Designing a nanobody against Antigen 84

A binder to this site on Pseudoclavibacter Antigen 84 has to cope with mixed chemistry. Across a patch of helices and loops, acidic side chains and glutamines lie among hydrophobic residues. Covering the greasy parts is favorable, but any polar group buried along with them gives up its water and needs a partner in return.

Target sequence: MRHRRFNVRSEDVRTKRFNALKFDGCYDVREVDQFLDQAAAALEGHENGEPDQAQIVTAHEVEAVKFTSRVYERGYSAQEVDVFLEELATALGSYESETGAEGVADA

Starting nanobody: QVQLVESGGGLVQAGGTLKLSCAASGSVSDILRMAWYRQAPGKQRELVASIYTNGIQVYADSVKGRFTISKDNAENTLYLRMNSLKPEDTAVYYCKAIIDIDGKPKGYWGQGTQVTVSS

The predicted pose of the binder on its target:
Amino acid sequence: MRHRRFNVRSEDVRTKRFNALKFDGCYDVREVDQFLDQAAAALEGHENGEPDQAQIVTAHEVEAVKFTSRVYERGYSAQEVDVFLEELATALGSYESETGAEGVADA
Amino acid sequence: QVQLVESGGGLVQAGGTLKLSCAASGSVSDILRMAWYRQAPGKQRELVASIYTNGIQVYADSVKGRFTISKDNAENTLYLRMNSLKPEDTAVYYCKAIIDIDGKPKGYWGQGTQVTVSS
């Protein structure tokens, strides 16, 4: 039985852990950590109604991001990261649909 | 205060190349994100490309492979090199930055620079 999934929150991003792999299928740890720190801040901006902060990372940018692959070094499991990015993009996209913020800039 | 000033727009024939610049000045100690947006007449403003402090770059599908975003961190200057320009690239191009001011992110826009691509 499938339950409706709750949206990823900023705190979920900040506490998310990925398995570290040594061979095939890994992303650079620093790139992932740095991008997710910014994405957590964007989710926090949405959660707190801070529109400038909320625009630090958009759903489209999460969908389009590409991390450096690691082959012979430890890195985060690319599969686990990709699954989490899908959840993150869904959460950001839900906020953006409610406000229309991504497609409309109000200068 | 923060000021973003775009330059490098103009008229170019289809297939041509332009390089846009966006110089950020003022209280710019912590730039969190810089990006290029564009707005064609009668259309909504759309993301063209973004660059993050770690160097990750994101592109709209319509410009991927033709445009290159880059940033000079020492000069706080954002660039957009546009190759293989098409008439549908005609738009006002805007620079955007999100900057941490006194612990709070603030968004800033430039005034825009016109790019016109003739067939």

Nothing here is measured: the structures are predictions, and every effect is judged from the modelled interface. Numbering runs sequentially along each chain, without an antibody scheme. Each round changes the best design so far, the template, and is compared with it. The starting nanobody has no reliably predicted position on the target.

Round 1. After V58K, in CDR2, the binder is expected to bind more loosely. A small branched hydrophobe becomes a long cation, but neither version docks convincingly, so there are no contacts to explain the loss. The starting sequence remains the template.

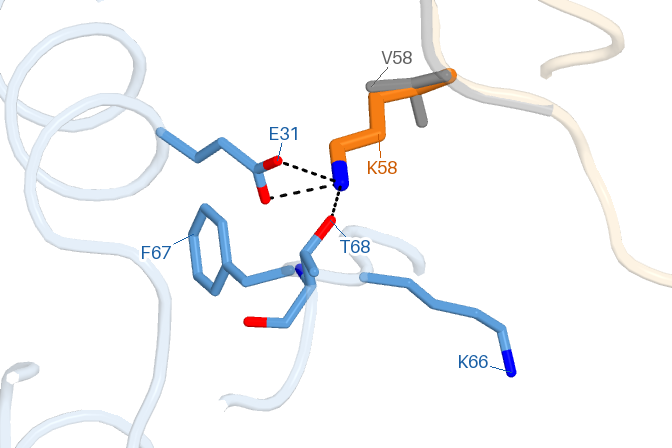
V58K near target E31, K66, F67 and T68, with the old binder laid onto the new pose, the old side chain gray, the new one orange and target residues blue. In every panel, a dashed line is a polar contact in that particular model; the text counts only contacts that most of the models share.

Round 2. The L32M/Y59K variant is predicted to bind worse and is dropped. It puts a more flexible hydrophobe in CDR1 and trades a CDR2 ring for a charge. The placement is still uncertain, and we cannot say which change is responsible.

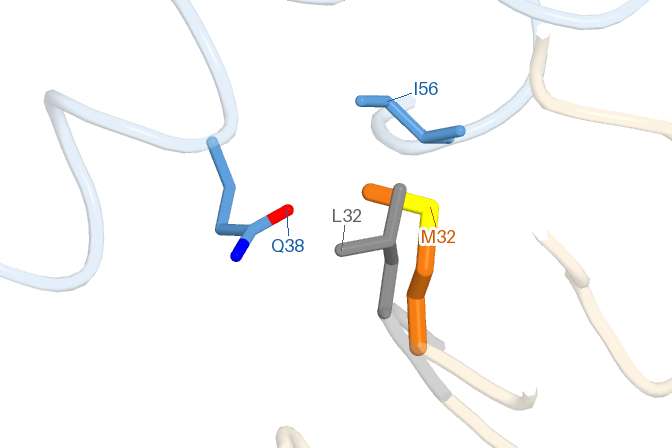
L32M with target Q38 and I56.

Round 3. The Y52F/D100R variant is predicted to bind more tightly, and it becomes the template. Now there is a credible complex to read. Binder F52, in CDR2, rests against target F35, V57 and E61, a partly greasy surface that should suit a ring without a hydroxyl. Binder R100, in CDR3, makes no consistent contact, although replacing an acid with a base could help near an acidic target. This round cannot divide the credit.

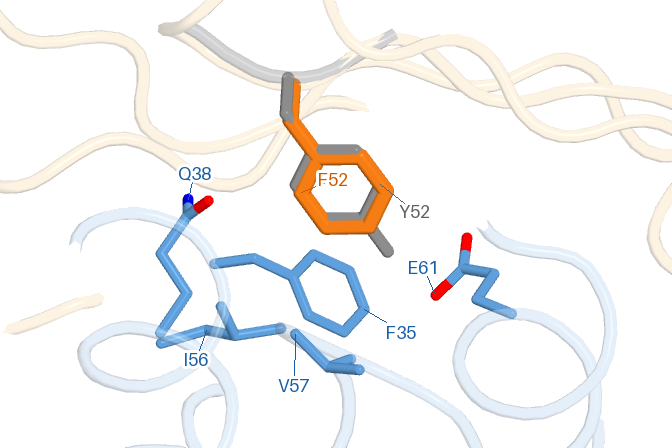
Y52F with target F35, Q38, I56, V57 and E61.

Round 4. When I98K/P105F is introduced, the predicted complex is far weaker. In the template both CDR3 residues lie against target I56, and the proline also meets target Q53. The variant has no dependable pose. Putting a lysine charge against an isoleucine is a plausible cause, though the proline is lost at the same time. Neither change is kept.

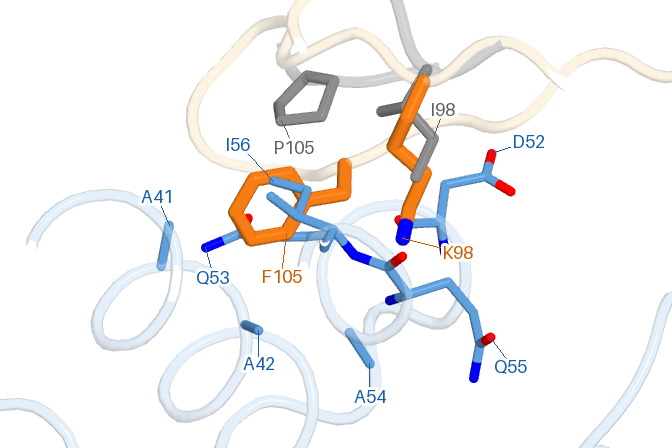
P105F and I98K, with the variant laid onto the earlier design's pose, near target Q53, Q55 and I56.

Round 5. With I98M/G107K, the binder is expected to bind more weakly than the template. The methionine still covers target I56. Binder K107 lies against target D52 and forms a salt bridge with target D106, but the backbone hydrogen bond that the glycine made to D52 is gone. Binder S50 and N54 also pick up contacts with target E61 and Q34. The lost bond may outweigh these gains, or the methionine may fit less well. The template stands.

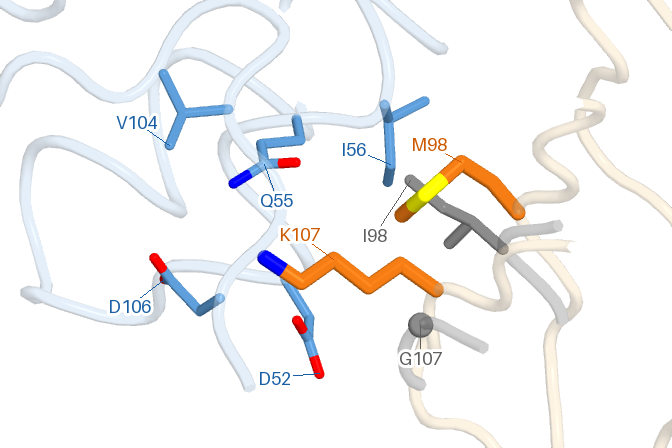
I98M and G107K with target D52, Q55, I56, V104 and D106.

Round 6. In the R33L/I98M variant, the modelled hold on the target is weaker. Binder R33, in CDR1, forms a salt bridge with target E61, hydrogen-bonds to the backbone of target Q55 and leans on target I56. Leucine can supply neither polar interaction, and the docking becomes uncertain. I suspect the lost arginine, since the previous variant kept a pose with M98, but both changes are discarded.

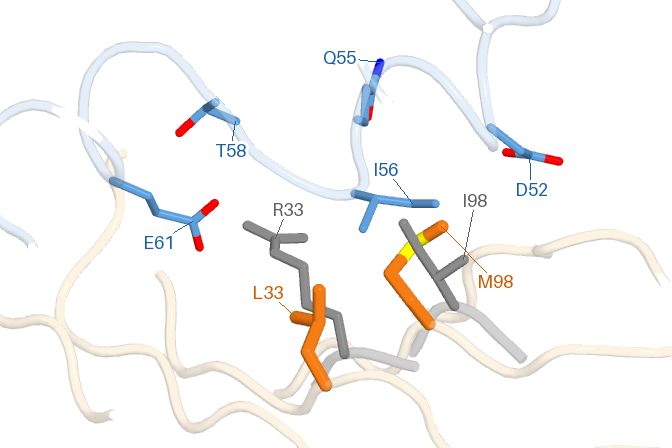
R33L and I98M with target D52, Q55, I56, T58 and E61.

Round 7. After G107D, the binder is predicted to bind far more loosely, and the change is rejected. The glycine's backbone is hydrogen-bonded to target D52, so the aspartate would bring one carboxylate close to another. Repulsion is a reasonable inference, though the variant gives no reliable structure in which to check it.

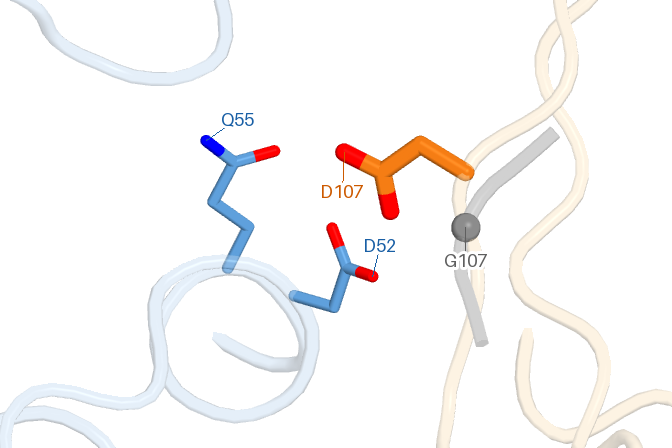
G107D with target D52 and Q55.

Round 8. The G107V variant is predicted to bind better and is kept as the template. Valine preserves the backbone hydrogen bond to target D52 and adds packing against D52 and Q55, apparently filling space that glycine leaves empty. CDR2 gains too, with binder N54 hydrogen-bonding to target Q34, binder I56 reaching target E31 and binder V58 reaching target V65. Binder L32 gives up a backbone bond to target Q38.

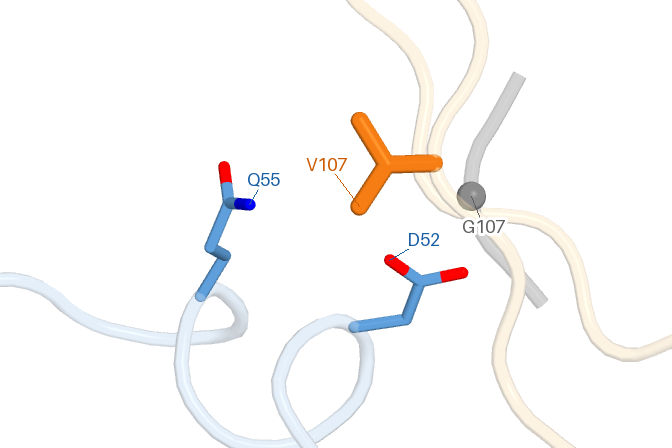
G107V with target D52 and Q55.

Round 9. The I56L/P105R variant is expected to bind far less tightly than the template. Binder I56 had been lying against target E31 and F67, and binder P105 against target Q53 and I56. With both replaced, the model no longer settles on a pose. A large cation in place of a compact nonpolar ring is the more drastic change, but the effects are not separated, and the pair is dropped.

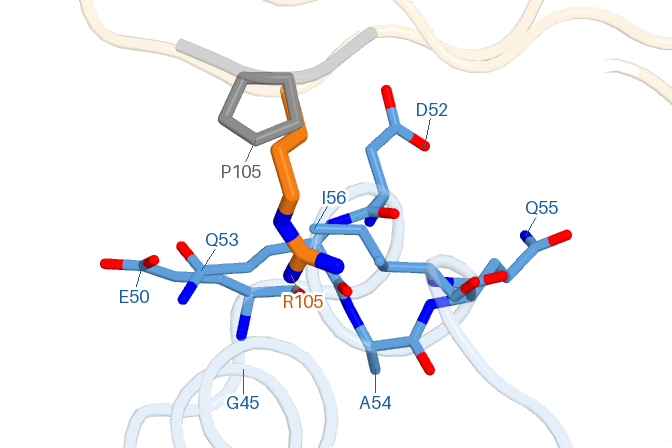
P105R, with the variant laid onto the earlier design's pose, near target D52, Q53, Q55 and I56.

Round 10. When T53A/V107R is introduced, the computed complex is weaker, so the template stays. Binder T53 only grazes target Q38, and alanine makes no lasting contact. Binder R107 keeps the packing on target D52 and Q55 and forms a salt bridge with D52, but loses the backbone bond to it. In CDR1, L32 gains contacts while R33 loses its bond to the backbone of target I56. As in round 5, an ion pair seems a poor trade for the backbone bond, though again a second change is present.

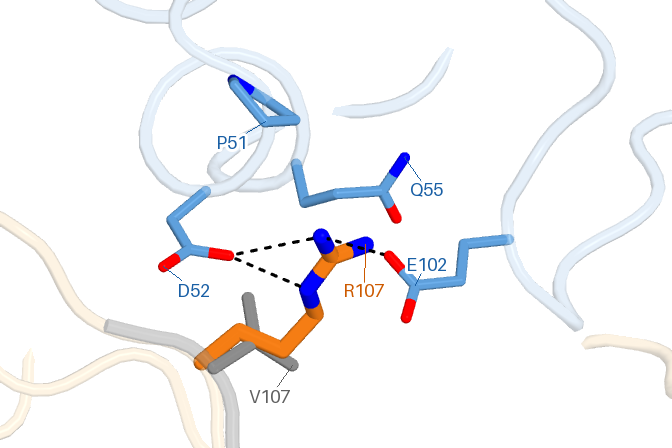
V107R with target P51, D52, Q55 and E102.

Round 11. With R33D, the binder is expected to bind far more weakly, and the change is discarded. The arginine's salt bridge to target E61 disappears, along with its hydrogen bonds to the backbone of target Q55 and I56. Aspartate merely brushes target F35 and Q38. The whole nanobody shifts, finding some new contacts but losing those of CDR2 with target Q34, E31 and V65. This single change argues that position 33 anchors the pose, presumably as a cation and hydrogen-bond donor.

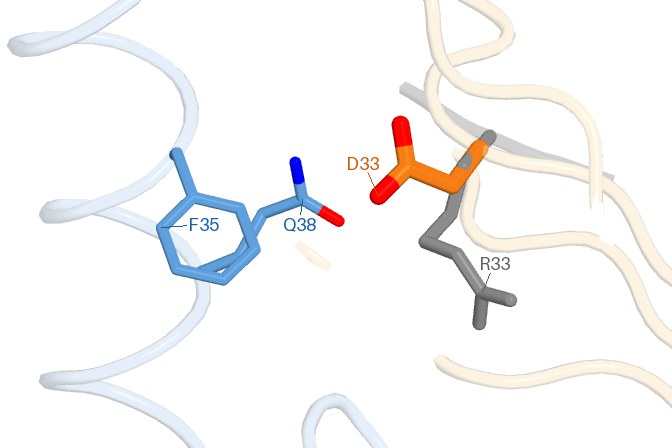
R33D with target F35 and Q38, the old binder laid onto the new pose.

Round 12. In the R33K/I56L variant, the predicted hold is stronger, making this the new template. Lysine retains the salt bridge to target E61 and the bonds to the Q55 and I56 backbone, and now packs on E61 instead of I56. Binder L56 leaves target E31 for F35 and V65 while keeping F67, a more uniformly hydrophobic setting. Binder L32 meets target I56 and regains its bond to target Q38, and framework Y37 reaches target V104. Either change could drive the gain, but the leucine's presence here points to P105R as the likelier trouble in round 9.

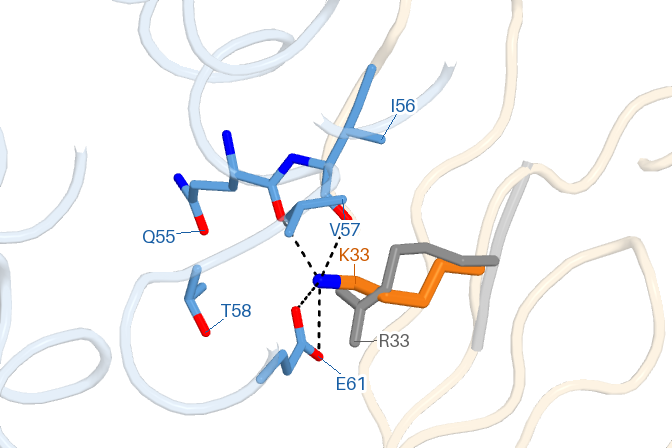
R33K with target Q55, I56, V57, T58 and E61.

Round 13. After K33F/V107T, the modelled binding is far looser. Phenylalanine can neither pair with target E61 nor donate side-chain hydrogen bonds to the target backbone, and threonine puts a hydroxyl where valine packs against target D52 and Q55. No convincing pose survives. The other replacements at 33 make the lost cation the main suspect, but the threonine is not tested alone. Both are dropped.

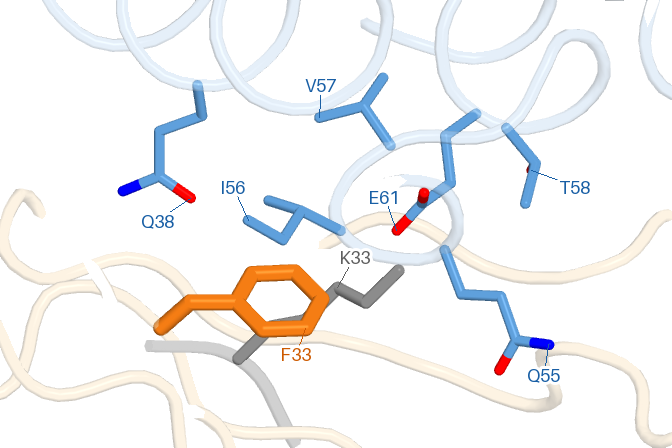
K33F with target Q38, Q55, I56, V57, T58 and E61.

Round 14. The F52Y variant, a reversion, is predicted to bind worse and is set aside. The ring still lies against target F35, Q38 and V57, while its packing on E61 gives way to a hydrogen bond. Binder Y37 loses target V104. The new bond perhaps fails to repay the cost of burying a hydroxyl. This isolates a preference for phenylalanine in the present template and suggests that it contributed in round 3.

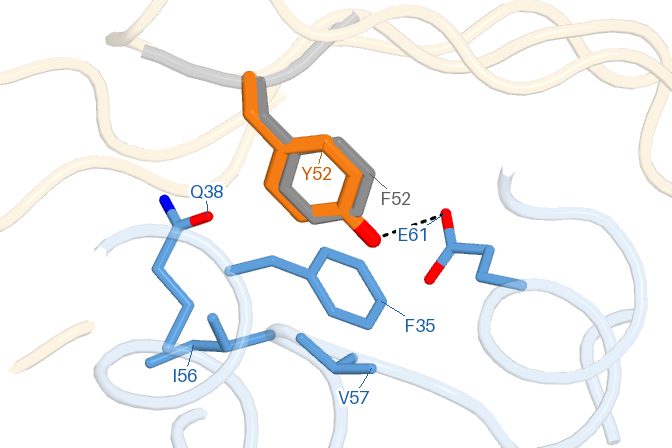
F52Y with target F35, Q38, I56, V57 and E61.

Round 15. Taken alone, the P105Y variant is predicted to bind about as tightly as the template. Tyrosine covers target Q53 and I56 just as proline does. The proline is therefore not essential, and tolerance of an aromatic ring here makes I98K the likelier cause of the loss in round 4. With nothing gained, proline stays.

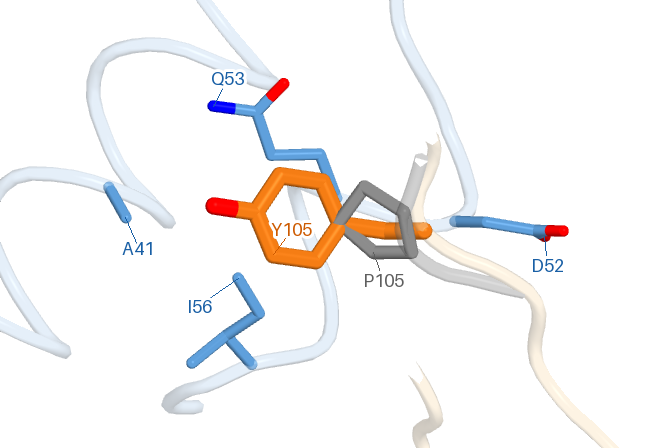
P105Y with target A41, D52, Q53 and I56.

Round 16. When Y59N/K106R is introduced, the modelled complex is about as tight as before. Binder residue 59 only skims target A64, and binder residue 106 only skims target D52, with either set of side chains. Both look peripheral, and losing the contact between binder Y37 and target V104 has no evident cost. The template is unchanged.

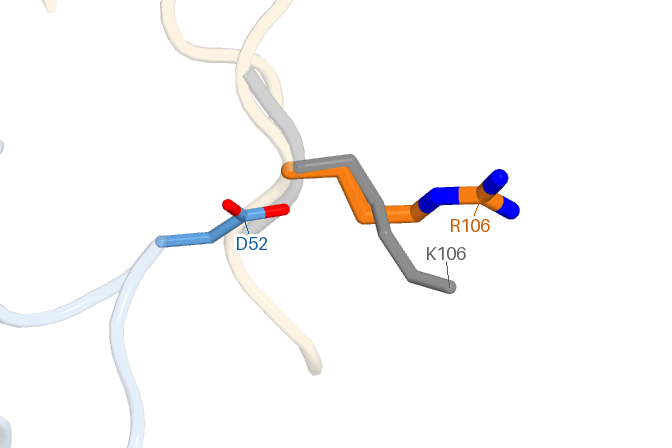
K106R with target D52.

Round 17. With L32F, the binder is expected to bind about as strongly as the template. The backbone hydrogen bond to target Q38 persists, and the ring rests on target I56 as the leucine does. The extra bulk finds no new partner, so leucine is retained.

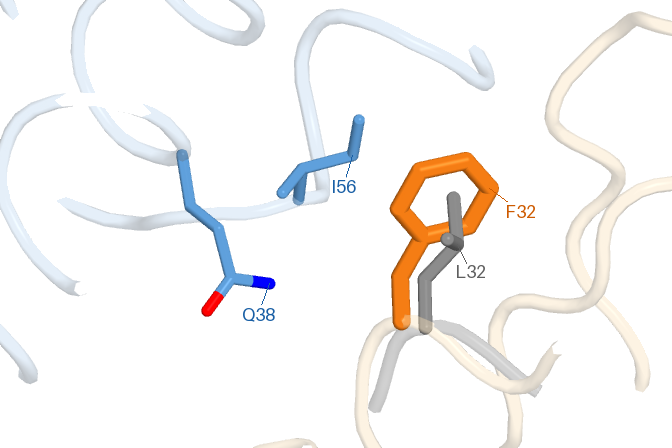
L32F with target Q38 and I56.

Round 18. In the L32Y/L56F variant, the computed hold is weaker, and neither change is kept. Binder Y32 still touches target I56 but loses the backbone bond to Q38. Binder F56 keeps target F35 and F67 but exchanges V65 for the acidic E31, and binder Y37 loses target V104. The ring at 56 may fit this hydrophobic cluster less well than leucine, although the tyrosine could share the blame.

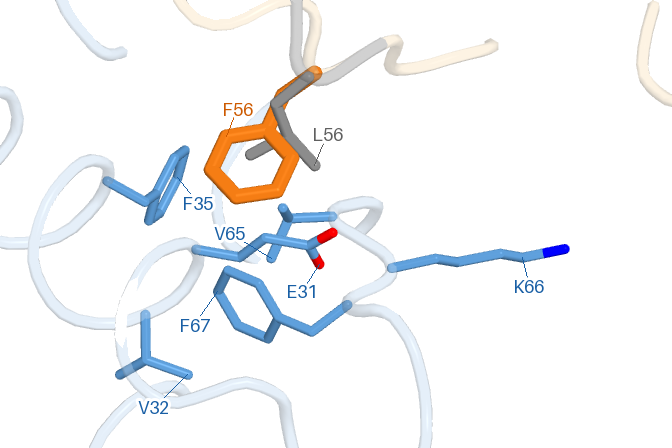
L56F with target E31, V32, F35, V65, K66 and F67.

Round 19. After T53I/N54D, the binder is predicted to bind much as before, and the template stays. Isoleucine, like threonine, hardly reaches target Q38. Binder D54 remains against target Q34 but lacks the asparagine's hydrogen bond, and binder L32 loses its bond to target Q38. These bonds appear dispensable, unless something the contacts do not reveal compensates for them.

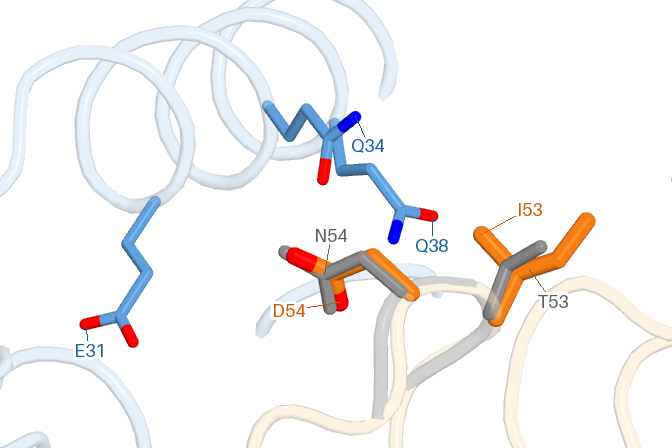
N54D and T53I with target E31, Q34 and Q38.

The best design overall is the template from round 12, carrying R33K/Y52F/I56L/D100R/G107V. It has a confidently modelled interface and is predicted to bind far better than the starting nanobody.

Final sequence: QVQLVESGGGLVQAGGTLKLSCAASGSVSDILKMAWYRQAPGKQRELVASIFTNGLQVYADSVKGRFTISKDNAENTLYLRMNSLKPEDTAVYYCKAIIRIDGKPKVYWGQGTQVTVSS

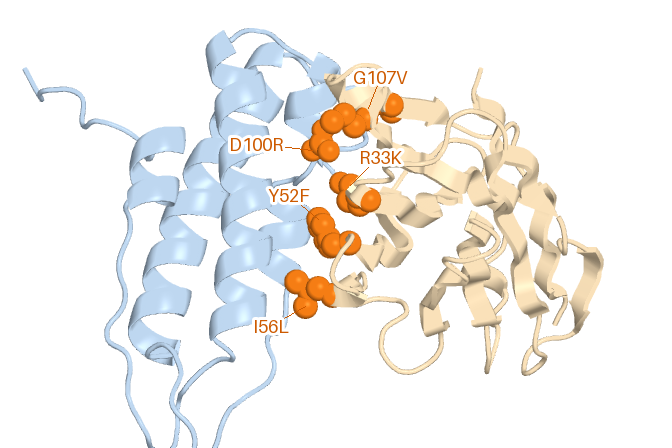
The final complex, with the target pale blue, the binder pale orange and the side chains that differ from the start as orange spheres.

The predictions favor a binder with a well-placed cation flanked by hydrophobic packing. Binder position 33 wants lysine or arginine, to pair with target E61 and donate hydrogen bonds to the backbone of target Q55 and I56. In CDR2, phenylalanine is preferred to tyrosine at 52, against target F35 and V57, and leucine at 56 suits target F35, V65 and F67. In CDR3, the favored arrangement keeps I98 and a proline or tyrosine at 105 over target I56, with valine at 107 packing on target D52 and Q55 while its backbone bonds to D52. Binder positions 53, 54, 59 and 106 look more forgiving, and 32 accepts leucine or phenylalanine.

The clearest things to avoid are acids at binder positions 33 and 107. Variants with a hydrophobe at 33, or a cation at 98, 105 or 107, also fare worse in the predictions, though always alongside another change. Acidic as this site is, an added salt bridge is no guarantee of tighter predicted binding, particularly when it comes at the expense of a backbone hydrogen bond.